# An antibody Fv against ribonuclease T1

The target is ribonuclease T1, a fungal enzyme that cuts RNA after guanine. The site covers the end of a helix, the loop that follows it, and a few neighboring strand and loop residues.

Target sequence: MQFKALIVSLLAVAAQAAPASPNEERSAIEKRATTCGSTYYTTAQVNAAANAACQHVRAGTQAGSSNYPHRYNNYEGFNFKASGPWQEFPLRSSGVYTGGSPGADRVIINGNCAIAGQITHTGASGNAFVGCSGTTLG

Starting antibody Fv: VH: EVQLVQSGAEVKKPGSSVKVSCKASGGTISNRALSWVRQAPGQGLEWMGAIVQIFDYINYAQKFQGRVTITADESTSTAYMELSSLRSEDTAVYYCARTSGKTFAFEYWGQGTLVTVSS VL: NFMLTQPHSVSESPGKTVTISCTRSSGSIDSKNLQWYQQRPGSAPTTVIYEGSKRPSGVPDRFSGSIDSSSNSASLTISGLKTEDEADYYCQSYDFTTPQYIFGGGTKLTVL

In silico complex, binder last:
């Protein structure tokens, strides 16, 4: 909340207008690098996974024989930077996911292909998720 | 097995709109691309647009942007294509078609709906 | 975005072999992303080749597909031509950049 107010304040010269629409999606894209458990991902790695997920969403396809991407319902209650519905897609340090074992880490996108956050099973019980750095619970 | 069944043929006047339906049975439609493809008499196949309804994703070919609207109703497994401001060159057979979700092939096609725009 | 160009028509005699080409105008042709459809008059298209060279169940093995990356083109080859092969044939690819499905202009095959 305060960060959005600061962004609006920085635009005070534009006393004209309006609005920057708070494109939270743009701000989230700029916050690219993240750590999931002990695994660090660069901005480029996060963006590549999100772009691959986006191509699947737009084509109505899934990677290899997997069921990724698929809907993520946010039952854990993360404060995502983009509105739902969301899709989860594996985030892997070895490269863009094309099938096989998904590992623990995910990028989350919406239907407009905005990055909503990153989440991981690492450090969570069972099939639950916790946020990677920059993705917080509400 | 997925089957796509389309609404019947229509005759329309120039300037009006048409809405063609495509009902799916047998299988999953929600996370696959469902496309509309038309074919004017003696002409080739022309992709018009697609919907991936579970992802709220819709895309239209540039030629039809502003005149075509594609929607879907998951509760009835039915997609719709509406084309407005009809002209005689919109006379065509309109197909719905769906990919399998694993390749870019259209594995499932509706039977086609002839729309005739008589001037 | 790109275009797929096919000859307007081809003809050949029963028992012979015909090849129908499909040339992509920009970007590299990709075997995972090249399909062929057969359409008989009055009917919807049906897939005869997907992913460059794969046949769906029920398509005879006399239908084959190939990719030539040096000419940026695909070919549908039909050997042992039968009169029932007389149809229109379309190639198709997905364009990731627009994103859209692109069809070739179609080729009318006549079996004389």
């Amino acid at each position: 909340m305060q960060f959005k107010a600061l962004i609006v304040s920085l635009l005070a010269v534009a006393a004209q207008a309006a609005p920057a629409s708070p494109n939270e999606e743009r701000s989230a894209i700029e916050k690219r690098a993240t750590t999931c458990g002990s695994t660090y991902y660069t901005t480029a790695q996060v963006n590549a996974a999100a772009n691959a997920a986006c191509q699947h969403v737009r084509a109505g396809t899934q990677a290899g024989s997997s069921n990724y991407p698929h809907r993520y319902n946010n039952y854990e209650g993360f404060n995502f930077k983009a509105s739902g519905p969301w899709q989860e897609f594996p985030l892997r340090s070895s490269g863009v996911y094309t099938g096989g074992s998904p590992g623990a880490d995910r990028v989350i996108i919406n239907g407009n292909c905005a990055i909503a956050g990153q989440i991981t099973h690492t450090g969570a019980s069972g099939n639950a998720f916790v946020g990677c750095s920059g993705t917080t619970l509400g | 097995e997925v089957q796509l069944v389309q609404s019947g043929a229509e005759v329309k006047k120039p300037g009006s709109s048409v809405k063609v339906s495509c009902k799916a049975s047998g299988g999953t439609i929600s996370n696959r691309a469902l496309s509309w493809v038309r074919q004017a008499p003696g002409q080739g196949l022309e992709w018009m647009g697609a919907i991936v309804q579970i992802f709220d994703y819709i895309n239209y070919a540039q030629k039809f942007q502003g005149r075509v609207t594609i929607t879907a109703d998951e509760s009835t497994s039915t997609a719709y294509m509406e084309l407005s401001s009809l002209r005689s060159e919109d006379t065509a057979v309109y197909y719905c078609a769906r990919t399998s979700g694993k390749t870019f092939a259209f594995e499932y096609w509706g039977q086609g709906t002839l729309v005739t725009v008589s001037s | 975005n790109f275009m797929l160009t096919q000859p307007h028509s081809v003809s050949e005699s029963p028992g012979k072999t015909v090849t129908i080409s499909c040339t992509r105008s920009s970007g590299s042709i990709d075997s995972k992303n090249l399909q062929w459809y057969q359409q008989r008059p009055g009917s919807a298209p049906t897939t005869v080749i997907y992913e460059g060279s794969k046949r769906p169940s029920g398509v005879p093995d006399r239908f084959s597909g190939s990719i030539d990356s040096s000419s940026n083109s695909a070919s549908l080859t039909i050997s042992g031509l039968k009169t029932e092969d007389e149809a229109d044939y379309y190639c198709q690819s997905y364009d990731f950049t627009t994103p859209q499905y692109i069809f070739g202009g179609g080729t009318k095959l006549t079996v004389l």

Numbering runs sequentially along each chain, without an antibody numbering scheme, and binder residues are marked heavy or light. On the target, Gln55 to Ala59 are helical, and the loop begins at Gly60.

All structures here are computed, and each effect comes from comparing modelled interfaces rather than from measurement. Every round makes one change to the baseline, the best design so far.

## The heavy chain at the end of the helix

What follows from heavy Tyr57Phe in CDR-H2?

Predicted affinity is about the same, and the baseline keeps its tyrosine. Either ring rests against target Arg58, which suggests that the hydroxyl adds little to this contact.

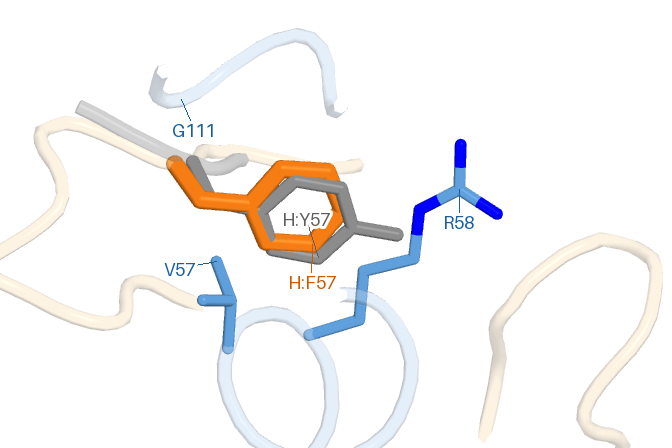
Heavy Tyr57Phe, with the old side chain in gray, the new one in orange, and target Val57, Arg58 and Gly111 in blue. Each close-up shows one of several predicted models, with close polar atoms joined by dashes; the discussion ignores those that don't recur across predictions.

How does heavy Val52Asn, in the same loop, fare?

It is predicted to weaken binding greatly and is dropped. Valine lies against target Gly60, whereas the model cannot place the asparagine variant reliably. Glycine leaves its backbone exposed, and a compact nonpolar group may suit that surface, but the uncertain structure cannot confirm this.

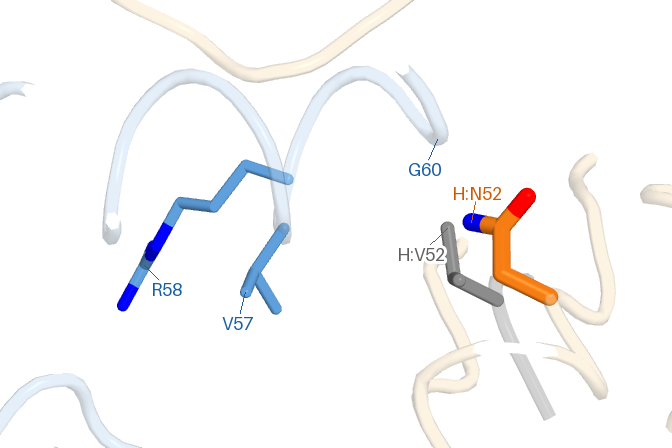
Heavy Val52Asn beside target Val57, Arg58 and Gly60.

What is the effect of heavy Asn31Thr in CDR-H1?

The model finds binding about equally likely, so the baseline stands. Both small polar residues only graze target Gly60, apparently leaving little to gain or lose.

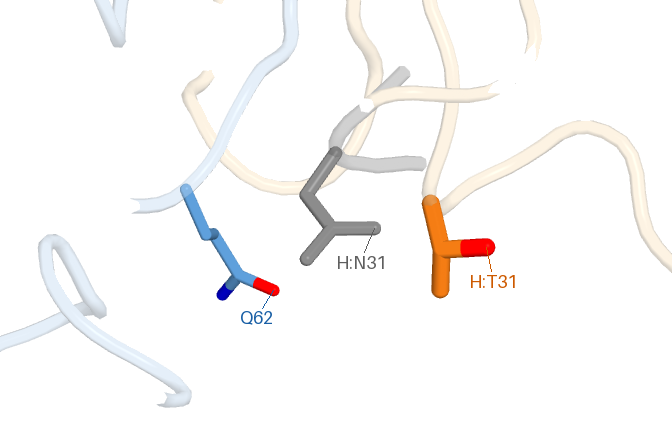
Heavy Asn31Thr with target Gln62.

## Around target Ala59 and Gly60

Where does light Tyr101Leu, in CDR-L3, leave the design?

It makes a poorer predicted binder and is not kept. The tyrosine brushes target Ala59, while leucine has no consistent contact. Nearby, light Tyr94 loses its packing against target Ala59, although the backbone of light Phe96 gains a hydrogen bond to target Arg58. The ring may matter mainly by positioning its neighbors.

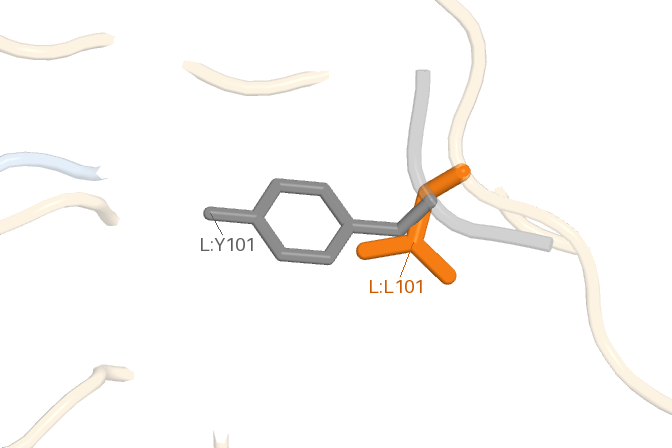
Light Tyr101Leu, with the old binder overlaid on the new pose and no target residue near enough to draw.

What happens with heavy Gly101Arg in CDR-H3?

Predicted affinity increases, and this variant becomes the baseline. Glycine only skims target Gly60, Thr61 and Gln62. Arginine pairs backbone to backbone with target Gln62, forms a further hydrogen bond to it, and reaches the backbone of target Gly64 and Ser66. A long side chain rich in hydrogen-bond donors plausibly suits this loop's exposed carbonyls. Heavy Phe55 also gains packing against target His56, and heavy Tyr57 against target Val57.

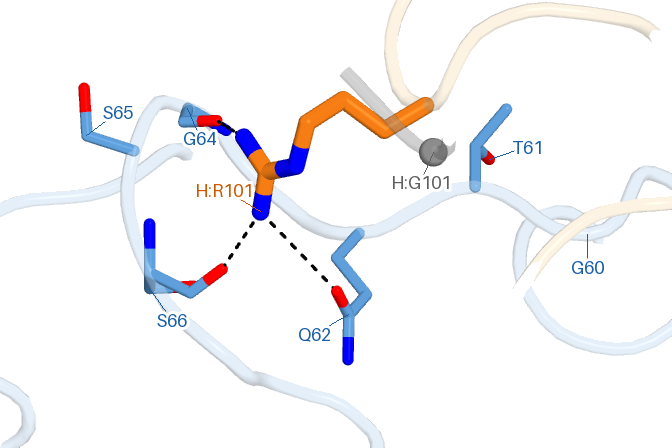
Heavy Gly101Arg along target Gly60, Thr61, Gln62, Gly64, Ser65 and Ser66.

How does the design respond to heavy Arg32His in CDR-H1?

The change is predicted to strengthen binding and is carried forward. Its own contacts do not explain why: arginine scarcely meets target Gly60, and histidine holds no lasting contact. The effect may be indirect, since heavy Lys102 takes over the hydrogen bonds to the backbone of target Gly64 and Ser66 from heavy Arg101. Heavy Phe55 meanwhile loses its contact with target His56.

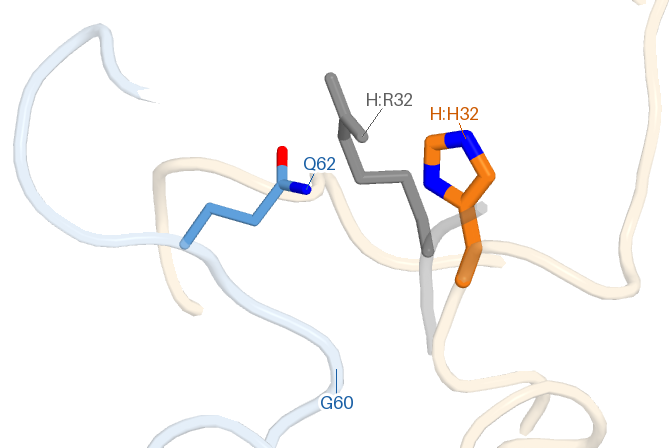
Heavy Arg32His near target Gly60 and Gln62.

What does heavy Val52Tyr do in CDR-H2?

By the model, this variant is far less likely to bind, so valine stays. Tyrosine still lies against target Gly60 and adds a hydrogen bond to its backbone. Light Tyr94 and light Tyr101 also gain bonds to the backbone of target Arg58 and Ala59, respectively. These gains do not account for the outcome; perhaps the position has too little room for a large ring.

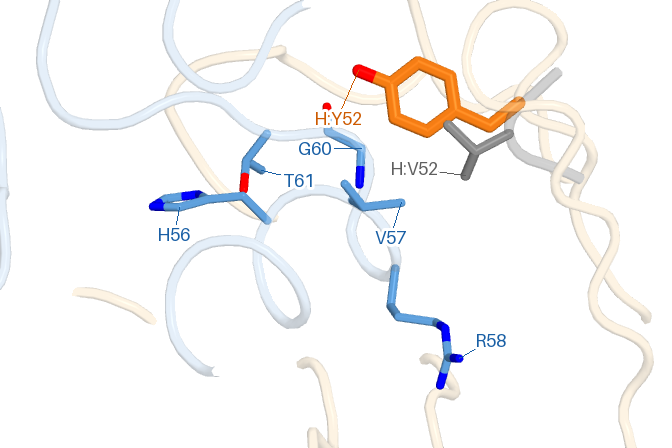
Heavy Val52Tyr among target His56, Val57, Arg58, Gly60 and Thr61.

## The target loop and Arg58

What comes of heavy Lys102Glu in CDR-H3?

Predicted affinity decreases, and the baseline is unchanged. Lysine donates hydrogen bonds to the backbone of target Gly64 and Ser66, whereas glutamate makes only glancing contact with target Thr61, Gly64 and Ser65. A carboxylate cannot donate to carbonyls, which probably explains the loss. A new salt bridge between heavy Asp56 and target Arg71 does not make up for it.

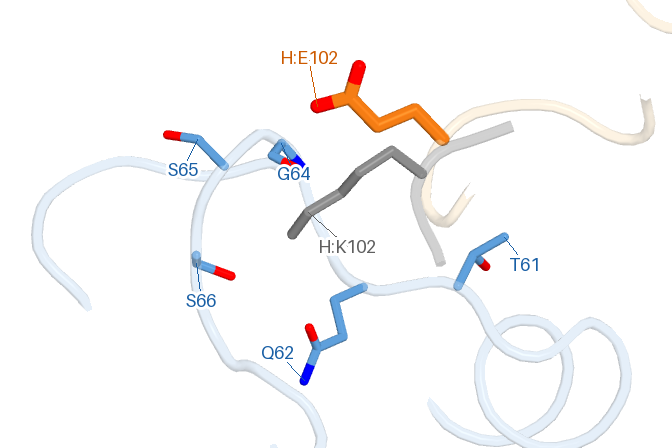
Heavy Lys102Glu with target Thr61, Gln62, Gly64, Ser65 and Ser66.

How does heavy Tyr57Arg, in CDR-H2, compare with the baseline?

It is a much poorer predicted binder and is set aside. The ring that lay against target Arg58 gives way to a positive charge close to that positive residue. The new arginine does contact target Val57 and bond to the backbone of target Gly111, but heavy Asp56 loses its packing against target Pro85. Since phenylalanine is tolerated in the first round, the likely causes are charge repulsion and loss of the ring.

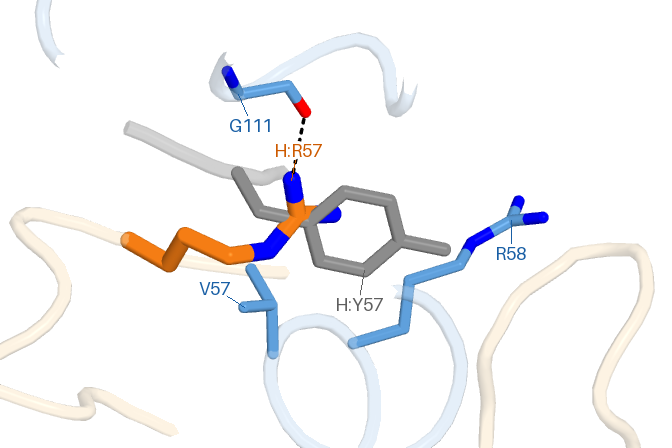
Heavy Tyr57Arg beside target Val57, Arg58 and Gly111.

## The CDR-H3 and CDR-L3 loops

What is the result of heavy Thr99Val in CDR-H3?

The model makes binding less likely, and threonine is retained. It lightly touches target Ala59, while valine makes no stable contact, and heavy Lys102 loses its bond to the backbone of target Ser66. Threonine and valine are similar in shape, so the hydroxyl may help to hold CDR-H3 in place.

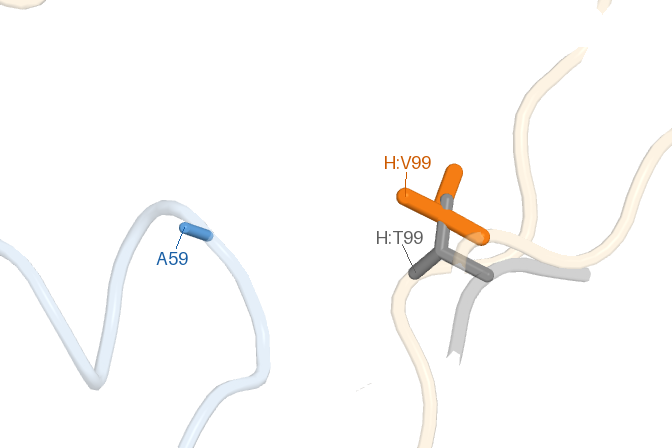
Heavy Thr99Val near target Ala59.

How does light Pro99Trp, in CDR-L3, turn out?

Predicted affinity falls sharply, so proline remains. Both residues rest against target Arg58, but heavy Lys102 again loses its bond to the backbone of target Ser66. That seems a small difference for so large an effect. Replacing a compact, rigid residue with a bulky one may also disturb how the Fv sits.

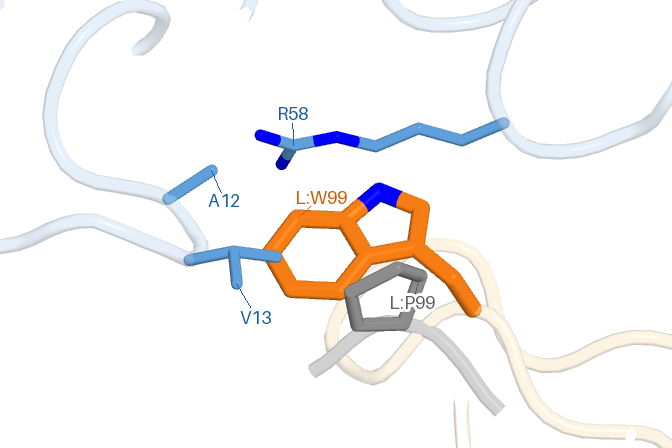
Light Pro99Trp with target Ala12, Val13 and Arg58.

What about heavy Ser100Phe in CDR-H3?

This change is predicted to weaken binding severely and is discarded. Serine sits at the fringe of target Gly60 and Thr61, and phenylalanine finds no dependable partner on the target. The contacts say little about the size of the drop, though the loop may need a small residue here to keep its shape.

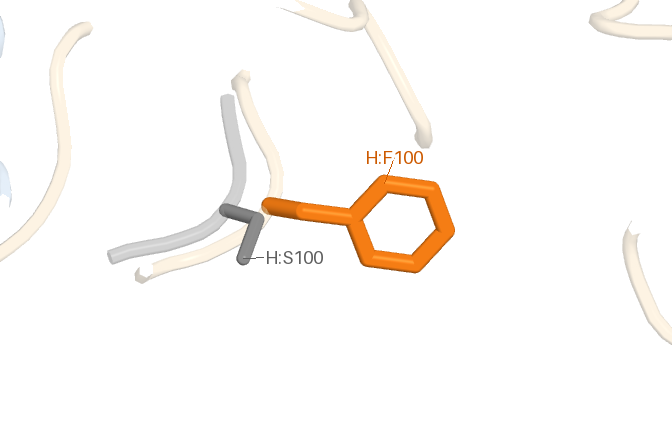
Heavy Ser100Phe, with no target residue close enough to be shown.

What does the model make of heavy Arg101Gly, which restores the starting residue?

Binding becomes far less likely by the model, and arginine stays. Glycine preserves the backbone-to-backbone hydrogen bond with target Gln62 but loses the packing against that residue. This agrees in direction with the earlier round at this position and suggests that the backbone bond alone is insufficient.

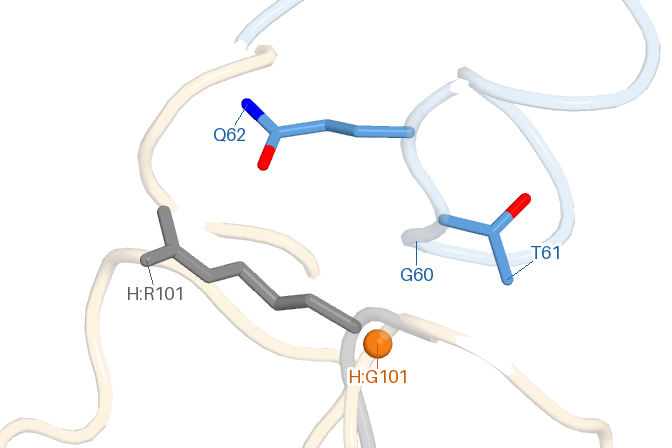
Heavy Arg101Gly beside target Gly60, Thr61 and Gln62.

What happens with heavy Arg101Ala?

Predicted affinity decreases steeply, leaving the baseline as it is. Alanine likewise keeps the backbone bond to target Gln62 and gives up the packing. Because alanine is less flexible than glycine, loop flexibility alone is unlikely to explain both results. Arginine's long side chain appears to be what counts.

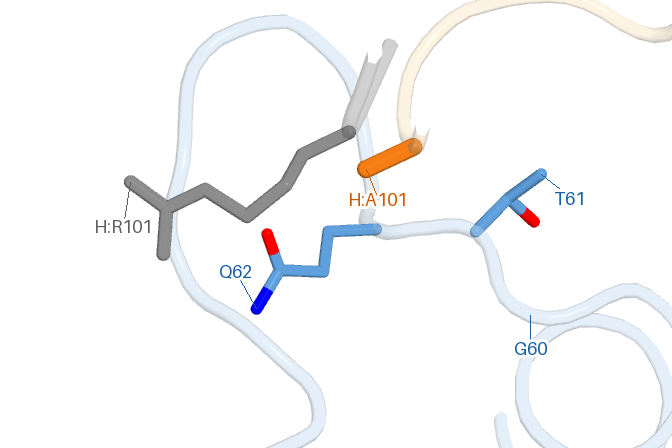
Heavy Arg101Ala next to target Gly60, Thr61 and Gln62.

## The heavy chain along the target loop

What is the effect of heavy Phe55Tyr in CDR-H2?

It gives a better predicted binder, which becomes the baseline. Phenylalanine nestles among target Val57, Gly60, Pro69 and Gln87. Tyrosine keeps those contacts, adds target His56, and hydrogen-bonds to the backbone of target Thr61 and Pro69. Heavy Arg101 also gains a bond to the backbone of target Gly60. The hydroxyl seems to satisfy polar groups bordering a patch that the ring already fits.

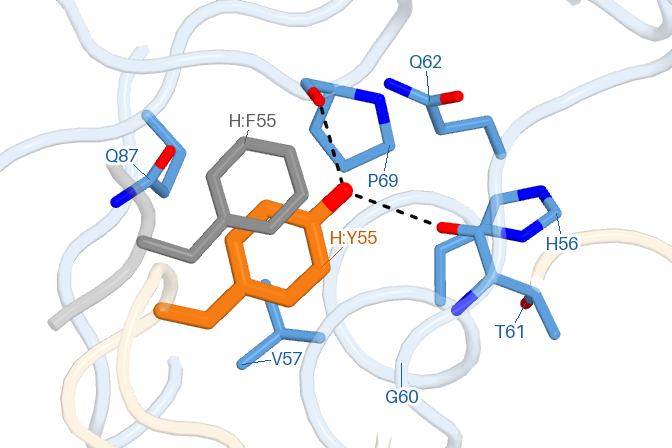
Heavy Phe55Tyr among target His56, Val57, Gly60, Thr61, Pro69 and Gln87.

How does heavy Lys102Arg, in CDR-H3, fare?

Predicted binding is essentially unchanged, so lysine is kept. Arginine bonds to the same backbone positions, target Gly64 and Ser66, with packing shifted from Gly64 to Ser65. Heavy Arg101 loses its bond to target Gly60 and its packing against target Gln62, without an evident net cost. Either positive donor appears to serve.

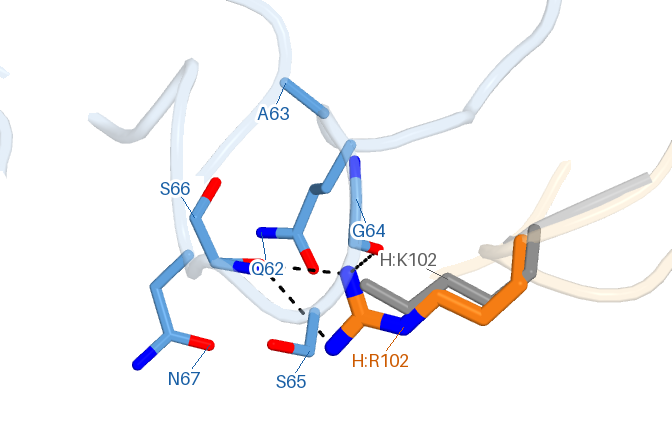
Heavy Lys102Arg along the target loop from Gln62 to Asn67.

## The whole interface

The best design carries heavy Arg32His, Phe55Tyr and Gly101Arg. It is a far better predicted binder than the start, and its interface is modelled with confidence.

Its sequence: VH: EVQLVQSGAEVKKPGSSVKVSCKASGGTISNHALSWVRQAPGQGLEWMGAIVQIYDYINYAQKFQGRVTITADESTSTAYMELSSLRSEDTAVYYCARTSRKTFAFEYWGQGTLVTVSS VL: NFMLTQPHSVSESPGKTVTISCTRSSGSIDSKNLQWYQQRPGSAPTTVIYEGSKRPSGVPDRFSGSIDSSSNSASLTISGLKTEDEADYYCQSYDFTTPQYIFGGGTKLTVL

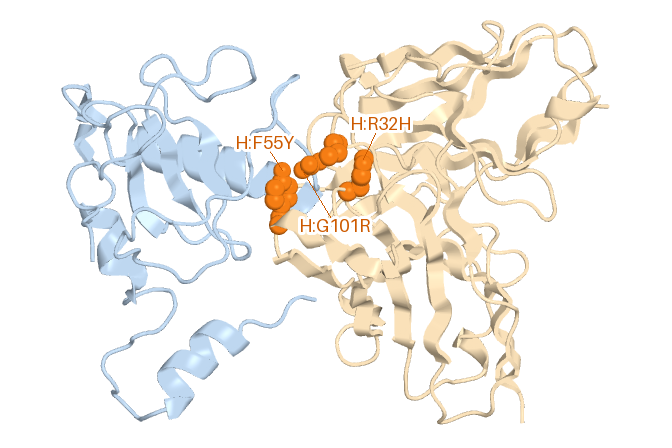
The whole final complex, with the target in pale blue, the binder in pale orange, and side chains that differ from the start as orange spheres.

At the target helix, the predictions favor close packing by uncharged side chains. Target Arg58 takes an aromatic ring at heavy 57, either tyrosine or phenylalanine, alongside light Pro99. Heavy Phe104 and light Tyr94 meet target Ala59, and light Phe96 meets target Gln55. Off to the side, heavy Ile54 and Asp56 contact target Gln87 and Pro85, respectively. No round varies these last five positions.

Along the target loop, the predictions favor hydrogen-bond donors that can reach its backbone: tyrosine at heavy 55, arginine at heavy 101, and lysine or arginine at heavy 102. They also favor compact valine at heavy 52 against target Gly60. Some residues with little direct contact matter too, with histidine preferred to arginine at heavy 32, threonine to valine at heavy 99, and tyrosine to leucine at light 101.

The predictions argue against a positive charge at heavy 57, a negative one at heavy 102, a very short side chain at heavy 101, asparagine at heavy 52, and bulky rings at heavy 52, heavy 100 or light 99.